# Reworking a nanobody against a YCII-related protein

The target was a bacterial YCII-related domain-containing protein, possibly a single domain of it: MKYFIVEGILKKQEKVDESIMKEHMAYTQKAMDTGLILMSGLKADMSGGIFVIKSESIEKLMEYLSSEPFKVSGIQDYKVIEFSAHYFNQSPSKWFDN

The starting nanobody (VHH) was: QVQLVESGGGLAQAGGSLRLSCAASGRTSSIDLSAWFRQPPGKEREFVAAGYRDDDSTYYADSVKGRFTISRDNAKNTVYLQMNSLKPEDTAVYYCAADLKSSRWPFAPFLYWGQGTQVTVSS

The predicted pose of the binder on its target:
Amino acid sequence: MKYFIVEGILKKQEKVDESIMKEHMAYTQKAMDTGLILMSGLKADMSGGIFVIKSESIEKLMEYLSSEPFKVSGIQDYKVIEFSAHYFNQSPSKWFDN
Amino acid sequence: QVQLVESGGGLAQAGGSLRLSCAASGRTSSIDLSAWFRQPPGKEREFVAAGYRDDDSTYYADSVKGRFTISRDNAKNTVYLQMNSLKPEDTAVYYCAADLKSSRWPFAPFLYWGQGTQVTVSS
């Protein structure tokens, strides 16, 4: 398993077509339900999301992202940074709750 | 499922204050994140402020920090933007936006938007 930071980059801050929104939600919900995402959130300026995710390879991750409905529709781009996960604190939710 | 209506815009003098309101209706109990954006003349829509319901955390664009405050009245299902020390560059159409906590993926863009209210700041 390899570990990645994924940055979503919105091209515009505007209302998205409801059908594309539903496709995006279903597509991303599937990845969340399989437990591949450790944590996620929004950038402080609301210009896109951040997730910490695992995948078998960068090729598999890029294949997944290239078919994501916001990516396909040109609404959102993704940047990927691979990192080595070697140093850990407590669970993420406990770490952020105090 | 959620409708947002902005009010409170208008004309202000530089150094003055305005308070914008965003009244929500429909399934408002599911709203987790509320935000304000603005679109200056001839420019793209830009982030102004955001607030999360669950932990009351707030975020501001650098250009408005210390001057603008986002707040919420849950009994009235209304989100506010208090704008102090107004500048001519704050002239824009202001939009409120909201996302639901049922989303498990960070949403951007926002799911719901109001129609906007004009703010004009004269020197």
């Amino acid at each position: 398993m390899k570990y990645f930071i994924v940055e979503g980059i919105l091209k515009k801050q505007e209302k998205v077509d409801e059908s594309i929104m539903k496709e995006h939600m279903a597509y991303t919900q599937k990845a969340m339900d399989t437990g591949l995402i450790l944590m996620s959130g929004l950038k402080a300026d609301m210009s896109g999301g951040i997730f910490v995710i695992k995948s078998e390879s960068i090729e598999k991750l890029m294949e997944y992202l290239s078919s994501e409905p916001f990516k396909v529709s040109g609404i959102q781009d993704y940047k990927v940074i691979e990192f080595s996960a070697h140093y850990f604190n407590q669970s993420p939710s406990k770490w952020f709750d105090n | 499922q959620v409708q947002l209506v902005e009010s409170g815009g208008g004309l202000a003098q530089a150094g003055g204050s305005l308070r914008l309101s965003c009244a929500a209706s429909g399934r408002t109990s599911s709203i987790d994140l509320s935000a304000w954006f603005r679109q200056p003349p001839g420019k793209e829509r830009e982030f102004v402020a955001a607030g999360y319901r669950d932990d009351d955390s707030t975020y501001y664009a650098d250009s408005v920090k210390g001057r603008f405050t986002i707040s919420r009245d849950n009994a009235k299902n209304t989100v506010y933007l208090q704008m102090n020390s107004l500048k001519p560059e704050d002239t824009a159409v202001y939009y409120c936006a909201a996302d639901l906590k049922s989303s498990r993926w960070p949403f951007a863009p926002f799911l719901y938007w109001g129609q906007g209210t004009q703010v004009t700041v004269s020197s």

The target's site combined a helical face (Met21, His24, Met25, Thr28, Gln29), hydrophobic strand residues (Leu10, Leu42, Phe51) and loops around Val16 and Met46. The binder met it mainly through CDR3, with help from its other loops and framework.

Numbering is sequential along each chain. All structures and binding effects were computed rather than measured. Each candidate was compared with the template, the best design up to that point.

## 1. Binder positions 33, 104 and 108

With threonine in place of Leu33 and serine in place of both Arg104 and Ala108, the binder was predicted to bind less tightly than the template. The original residues had touched the target's Met46, Gln29/Met32 and Leu10/Gly48, respectively. The candidate could not be placed reliably, so the cause stayed unclear.

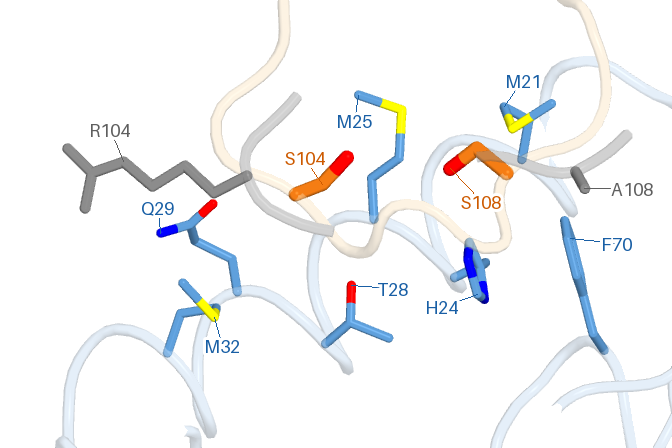
Serine in place of Ala108 and Arg104 near the target's Met21, Gln29 and Met32, with old side chains gray, new ones orange and target residues blue. Dashes in these pictures mark polar contacts in a single prediction; a bond that most other predictions lack is treated as absent in the text.

## 2. Binder positions 99, 106 and 109

Asparagine in place of Asp99, serine in place of Pro106 and alanine in place of Pro109 together helped predicted binding. Within CDR3, Asn99 grazed the target's Met21, Ser106 gave up proline's packing around Leu42, and Ala109 kept Leu10, Val16 and Phe70. Binder Phe110 gained a backbone hydrogen bond to target Val16. Removing two prolines may have let the loop resettle, although no replacement was isolated. This became the template.

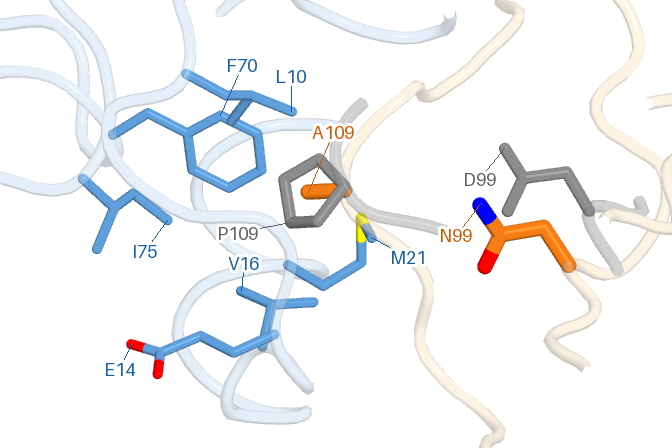
Alanine in place of Pro109 and asparagine in place of Asp99, with the target's Leu10, Val16, Met21 and Phe70.

## 3. Binder positions 52, 59 and 110

Histidine in place of Tyr52, arginine in place of Tyr59 and leucine in place of Phe110 were expected to weaken binding greatly. Arg59 still met the target's Ala44, but His52 lost a light touch on Leu42 and Met46. Leu110 lost both Met46 and the backbone bond to Val16, possibly loosening CDR3.

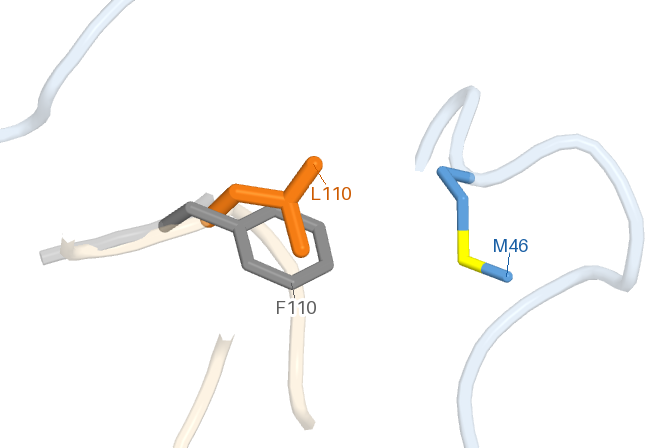
Leucine in place of Phe110, with the target's Met46.

## 4. Binder positions 33, 59 and 111

The predicted effect of aspartate in place of Leu33, arginine in place of Tyr59 and tryptophan in place of Leu111 was a large reduction in binding. Trp111 extended from the target's Glu18 to Met21, Lys22 and Met25, and Arg59 kept Ala44. Asp33 left Met46 and only grazed Leu42. A charge beside those hydrophobic residues may have been costly.

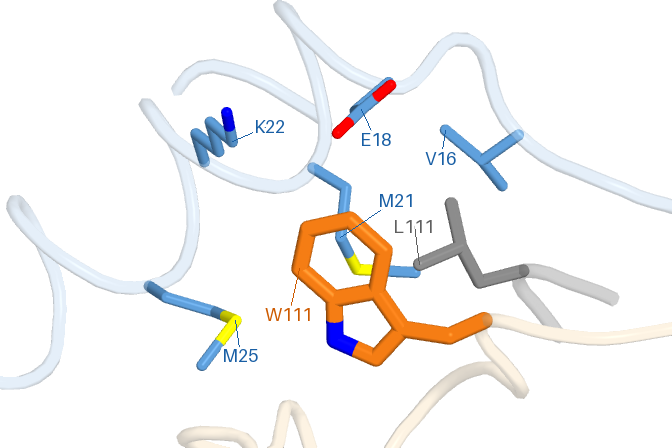
Tryptophan in place of Leu111, with the target's Glu18, Met21, Lys22 and Met25.

## 5. Binder position 104

The binder with serine in place of Arg104 roughly matched the template in predicted binding. Arginine had only brushed the target's Ser40, while serine hydrogen-bonded to Gln29. Packing lost elsewhere, on target Met32 and Met46, may have offset that bond. Arginine stayed.

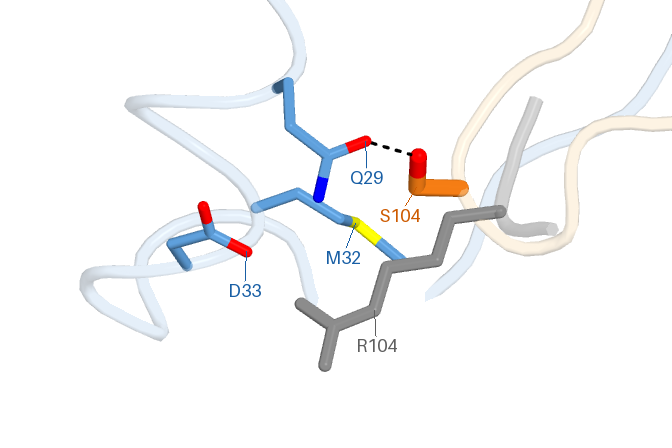
Serine in place of Arg104, with the target's Gln29, Met32 and Asp33.

## 6. Binder positions 50, 59 and 104

With serine in place of Ala50, tryptophan in place of Tyr59 and serine in place of Arg104, predicted binding was less tight. Ser104 now hydrogen-bonded to the target's Thr28, and Trp59 kept Ala44, but polar Ser50 made poorer contact with Met46. Since Ser104 alone had been neutral, suspicion fell on the two CDR2 replacements.

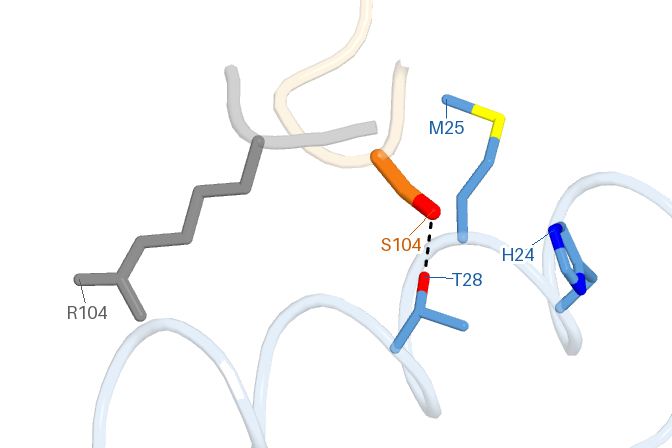
Serine in place of Arg104 near the target's His24, Met25 and Thr28, with the old binder laid onto the new pose.

## 7. Binder position 33

Glycine in place of Leu33 hindered predicted binding. With no side chain, this CDR1 position lost the target's Met46. So did binder Ala50, although Tyr59 picked it up. Leucine probably helped enclose that methionine.

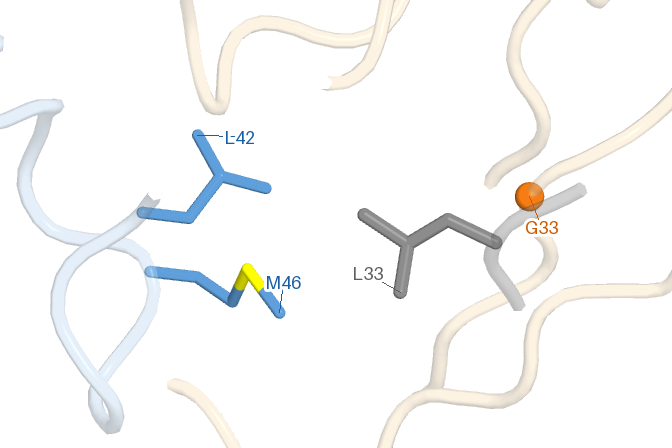
Glycine in place of Leu33, with the target's Leu42 and Met46.

## 8. Binder position 111

Aspartate in place of Leu111 was expected to weaken binding. Leucine had rested against the target's Glu18, whereas aspartate only skimmed Lys15 and Met21. The neighboring backbone bond to target Val16 also disappeared. Repulsion from Glu18 was a plausible cause.

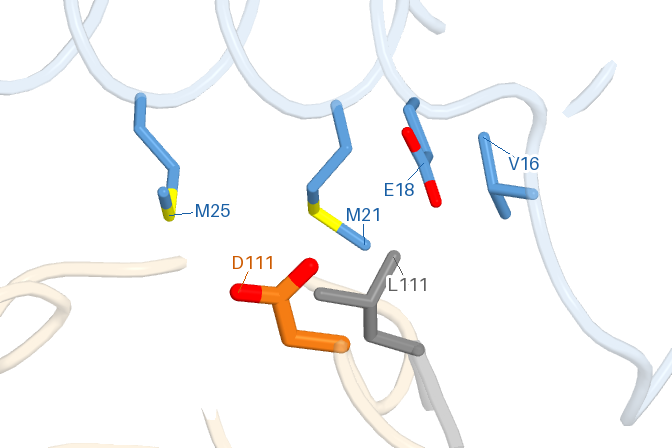
Aspartate in place of Leu111, with the target's Val16, Glu18 and Met21.

## 9. Binder positions 107 and 110

The effect of tryptophan in place of both Phe107 and Phe110 was a steep predicted reduction in binding. Trp107 reached beyond the target's His24 to Thr28, Phe51 and Tyr78, while Trp110 kept Met46 but lost the Val16 bond. Binder Ala109 came off target Leu10 and Val16, suggesting that the extra bulk displaced the loop.

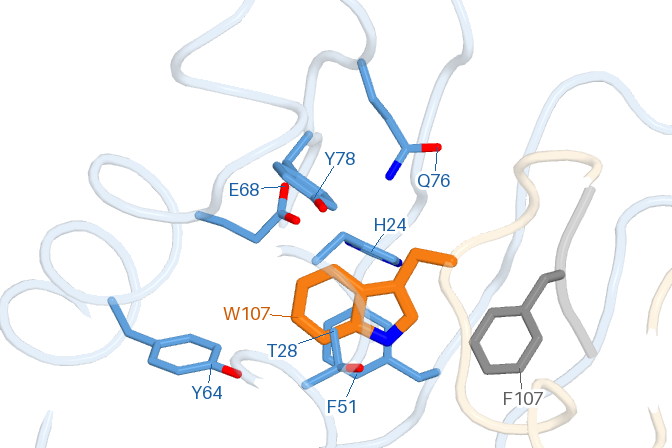
Tryptophan in place of Phe107 near the target's His24, Thr28, Phe51 and Tyr78, with the old binder laid onto the new pose.

## 10. Binder positions 52, 104 and 110

The binder with glycine in place of Tyr52, serine in place of Arg104 and tryptophan in place of Phe110 was predicted to underperform the template. Trp110 preserved its contacts with the target's Val16 and Met46, and Ser104 brushed the helical face. Gly52 made no lasting contact, and binder Leu33 and Ala50 both left target Met46. Removing the ring at 52 may have undermined that patch.

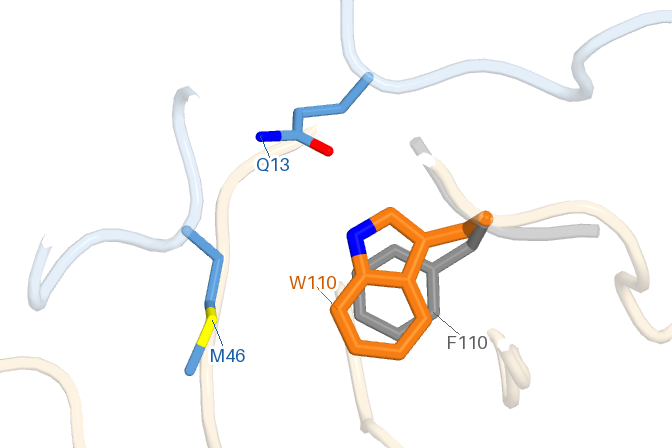
Tryptophan in place of Phe110, with the target's Gln13 and Met46.

## 11. Binder position 107

With valine in place of Phe107, the binder was predicted to bind more tightly. Phenylalanine had packed only against the target's His24, while valine also reached Met21 and Phe70. Binder Leu111 gained a backbone hydrogen bond to target Lys15. The compact, branched side chain apparently seated better in this hydrophobic spot, and the candidate became the template.

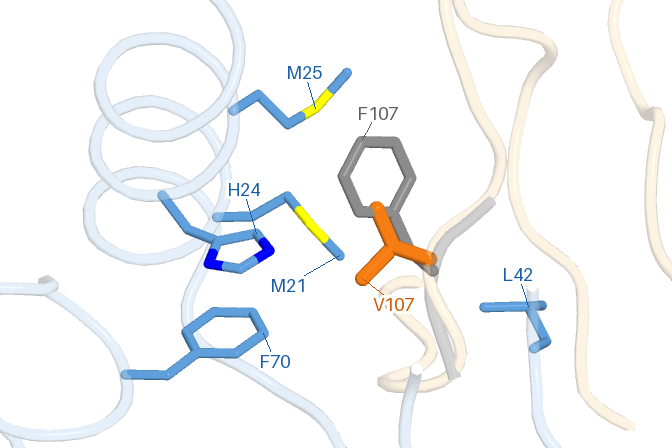
Valine in place of Phe107, with the target's Met21, His24 and Phe70.

## 12. Binder positions 52 and 111

Phenylalanine in place of Tyr52 and serine in place of Leu111 together helped predicted binding. The ring, now without its hydroxyl, shifted from the target's Met46 to Leu42. Ser111 traded leucine's packing and Lys15 bond for a hydrogen bond to the target's Val16 backbone. Binder Ser103 also bonded to target Gln29. Either replacement could have driven the gain, and both entered the template.

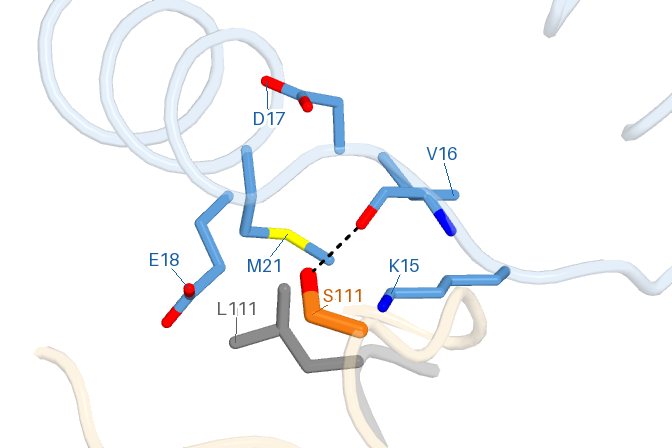
Serine in place of Leu111, with the target's Lys15, Val16, Glu18 and Met21.

## 13. Binder positions 59 and 108

Phenylalanine in place of Tyr59 and tyrosine in place of Ala108 were expected to weaken binding sharply. Phe59 kept the target's Ala44 and Met46. Tyr108 added Leu10, Leu42 and a hydrogen bond to Gln76, but lost alanine's backbone bond to Gln13. Binder Arg104 lost its salt bridge with target Asp33, so the larger ring may have shifted the loop.

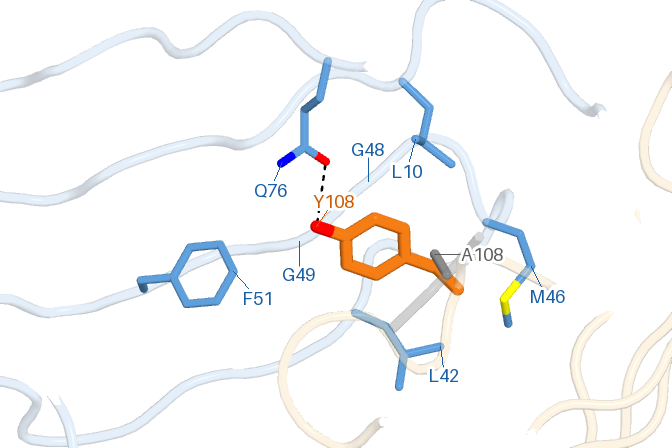
Tyrosine in place of Ala108, with the target's Leu10, Leu42, Met46 and Gln76.

## 14. Binder position 112

The predicted effect of serine in place of Tyr112 was a large reduction in binding. Tyrosine had both packed against and hydrogen-bonded to the target's Glu18. Serine did neither, presumably because it was too short, and other CDR3 contacts with target Met25, Gln29 and Met32 went too.

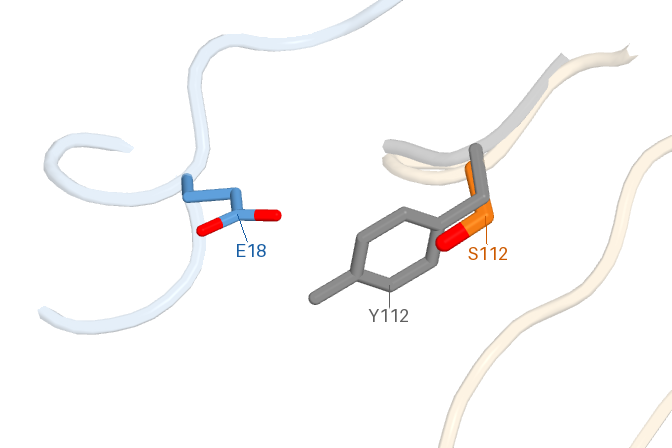
Serine in place of Tyr112, with the target's Glu18.

## 15. Binder positions 52 and 106

The binder with tryptophan in place of Phe52 and aspartate in place of Ser106 fell far below the template in predicted binding. Trp52 kept the target's Leu42, but Asp106 only grazed it and His24. Binder Ser103 and Arg104 also lost contacts with target Gln29. A charge against the hydrophobic strand was one possible cause, and bulk at 52 another.

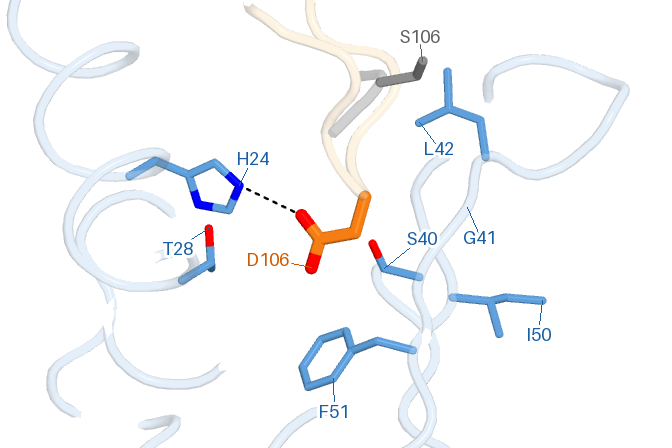
Aspartate in place of Ser106 near the target's His24, Ser40 and Leu42, with the old binder laid onto the new pose.

## 16. Binder position 33

With tyrosine in place of Leu33, predicted binding was far less tight. Leucine had lightly touched the target's Leu42 and Met46, and tyrosine brushed only Met46. That small difference hardly explained the drop, though binder Tyr59, Ser102 and Ser103 also lost contacts, hinting at a wider shift.

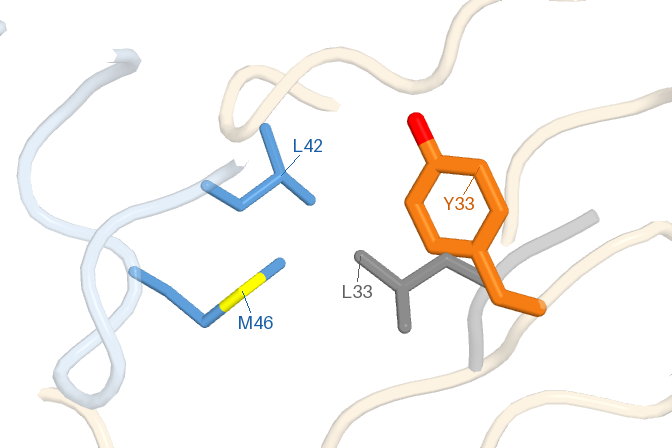
Tyrosine in place of Leu33, with the target's Leu42 and Met46.

## 17. Binder positions 108 and 112

Tyrosine in place of Ala108 and alanine in place of Tyr112 strongly hindered predicted binding. Tyr108 lay against the target's Leu42 and Phe51 but lost Met46 and the Gln13 bond, while Ala112 lost Glu18. Shortening 112 had already been costly alone, so the share due to Tyr108 was uncertain.

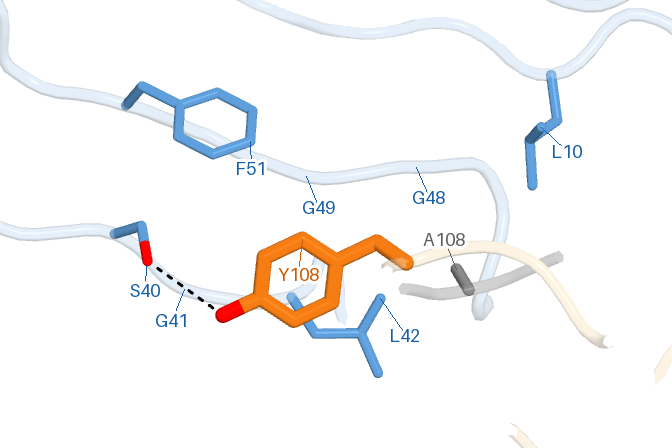
Tyrosine in place of Ala108, with the target's Leu42, Gly48 and Phe51.

## 18. Binder position 105

Leucine in place of Trp105 was expected to leave binding about as it was. Tryptophan had hydrogen-bonded to the target's His24 and packed against Met25, Thr28, Ile37, Ser40 and Phe51. Leucine met only Thr28 and Gln29, and the contacts did not explain why that cost so little. Tryptophan stayed.

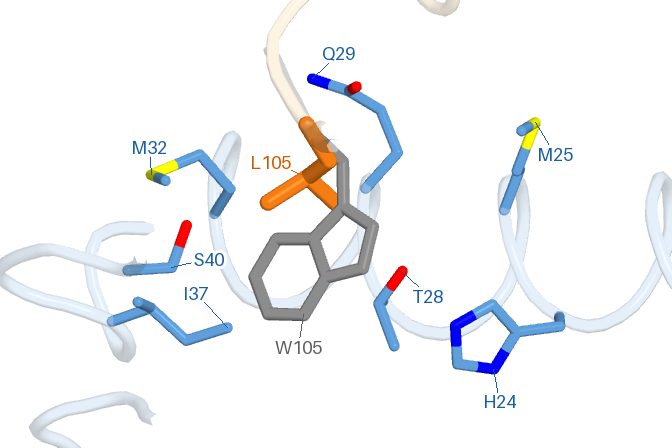
Leucine in place of Trp105, with the target's His24, Thr28, Gln29 and Ile37.

## The resulting design

Candidate 12 was the best overall, carrying Phe52, Asn99, Ser106, Val107, Ala109 and Ser111. It was predicted to bind far better than the starting nanobody, with a confidently modelled interface.

Its sequence was: QVQLVESGGGLAQAGGSLRLSCAASGRTSSIDLSAWFRQPPGKEREFVAAGFRDDDSTYYADSVKGRFTISRDNAKNTVYLQMNSLKPEDTAVYYCAANLKSSRWSVAAFSYWGQGTQVTVSS

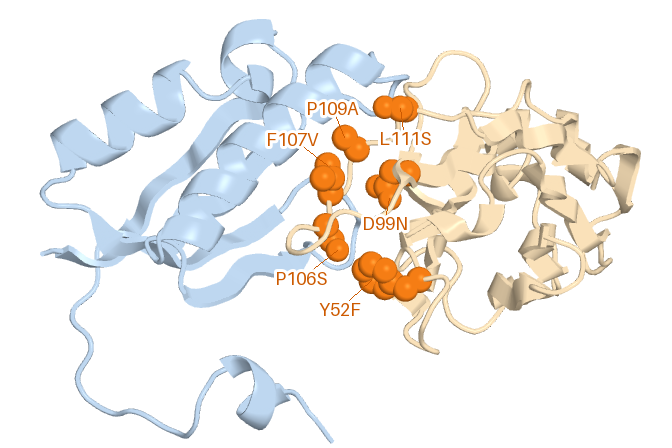
The whole final complex, with the target pale blue, the binder pale orange and side chains that differ from the start as orange spheres.

## What the target wanted

The predictions favored compact residues at binder positions 106 to 109. Valine at 107 suited the target's Met21 and Phe70, while the serine at 106 and alanines at 108 and 109 were supported only by combined replacements. They also favored backbone pairing between binder Phe110 and target Val16, a small neutral hydrogen-bonding residue at 111, and tyrosine at 112 to reach target Glu18.

Around the target's Leu42 and Met46, the favored binder residues were a medium-sized aliphatic leucine at 33 and, less certainly, Ala50, Phe52 and Tyr59. Binder positions 104 and 105 each tolerated the one smaller residue tried.

The predictions argued against aspartate at 111, shortening 112, and glycine or tyrosine at 33. From combined replacements, they also cautioned against aspartate at 33 or 106 and larger rings at 107 or 108, even where those rings touched more of the target.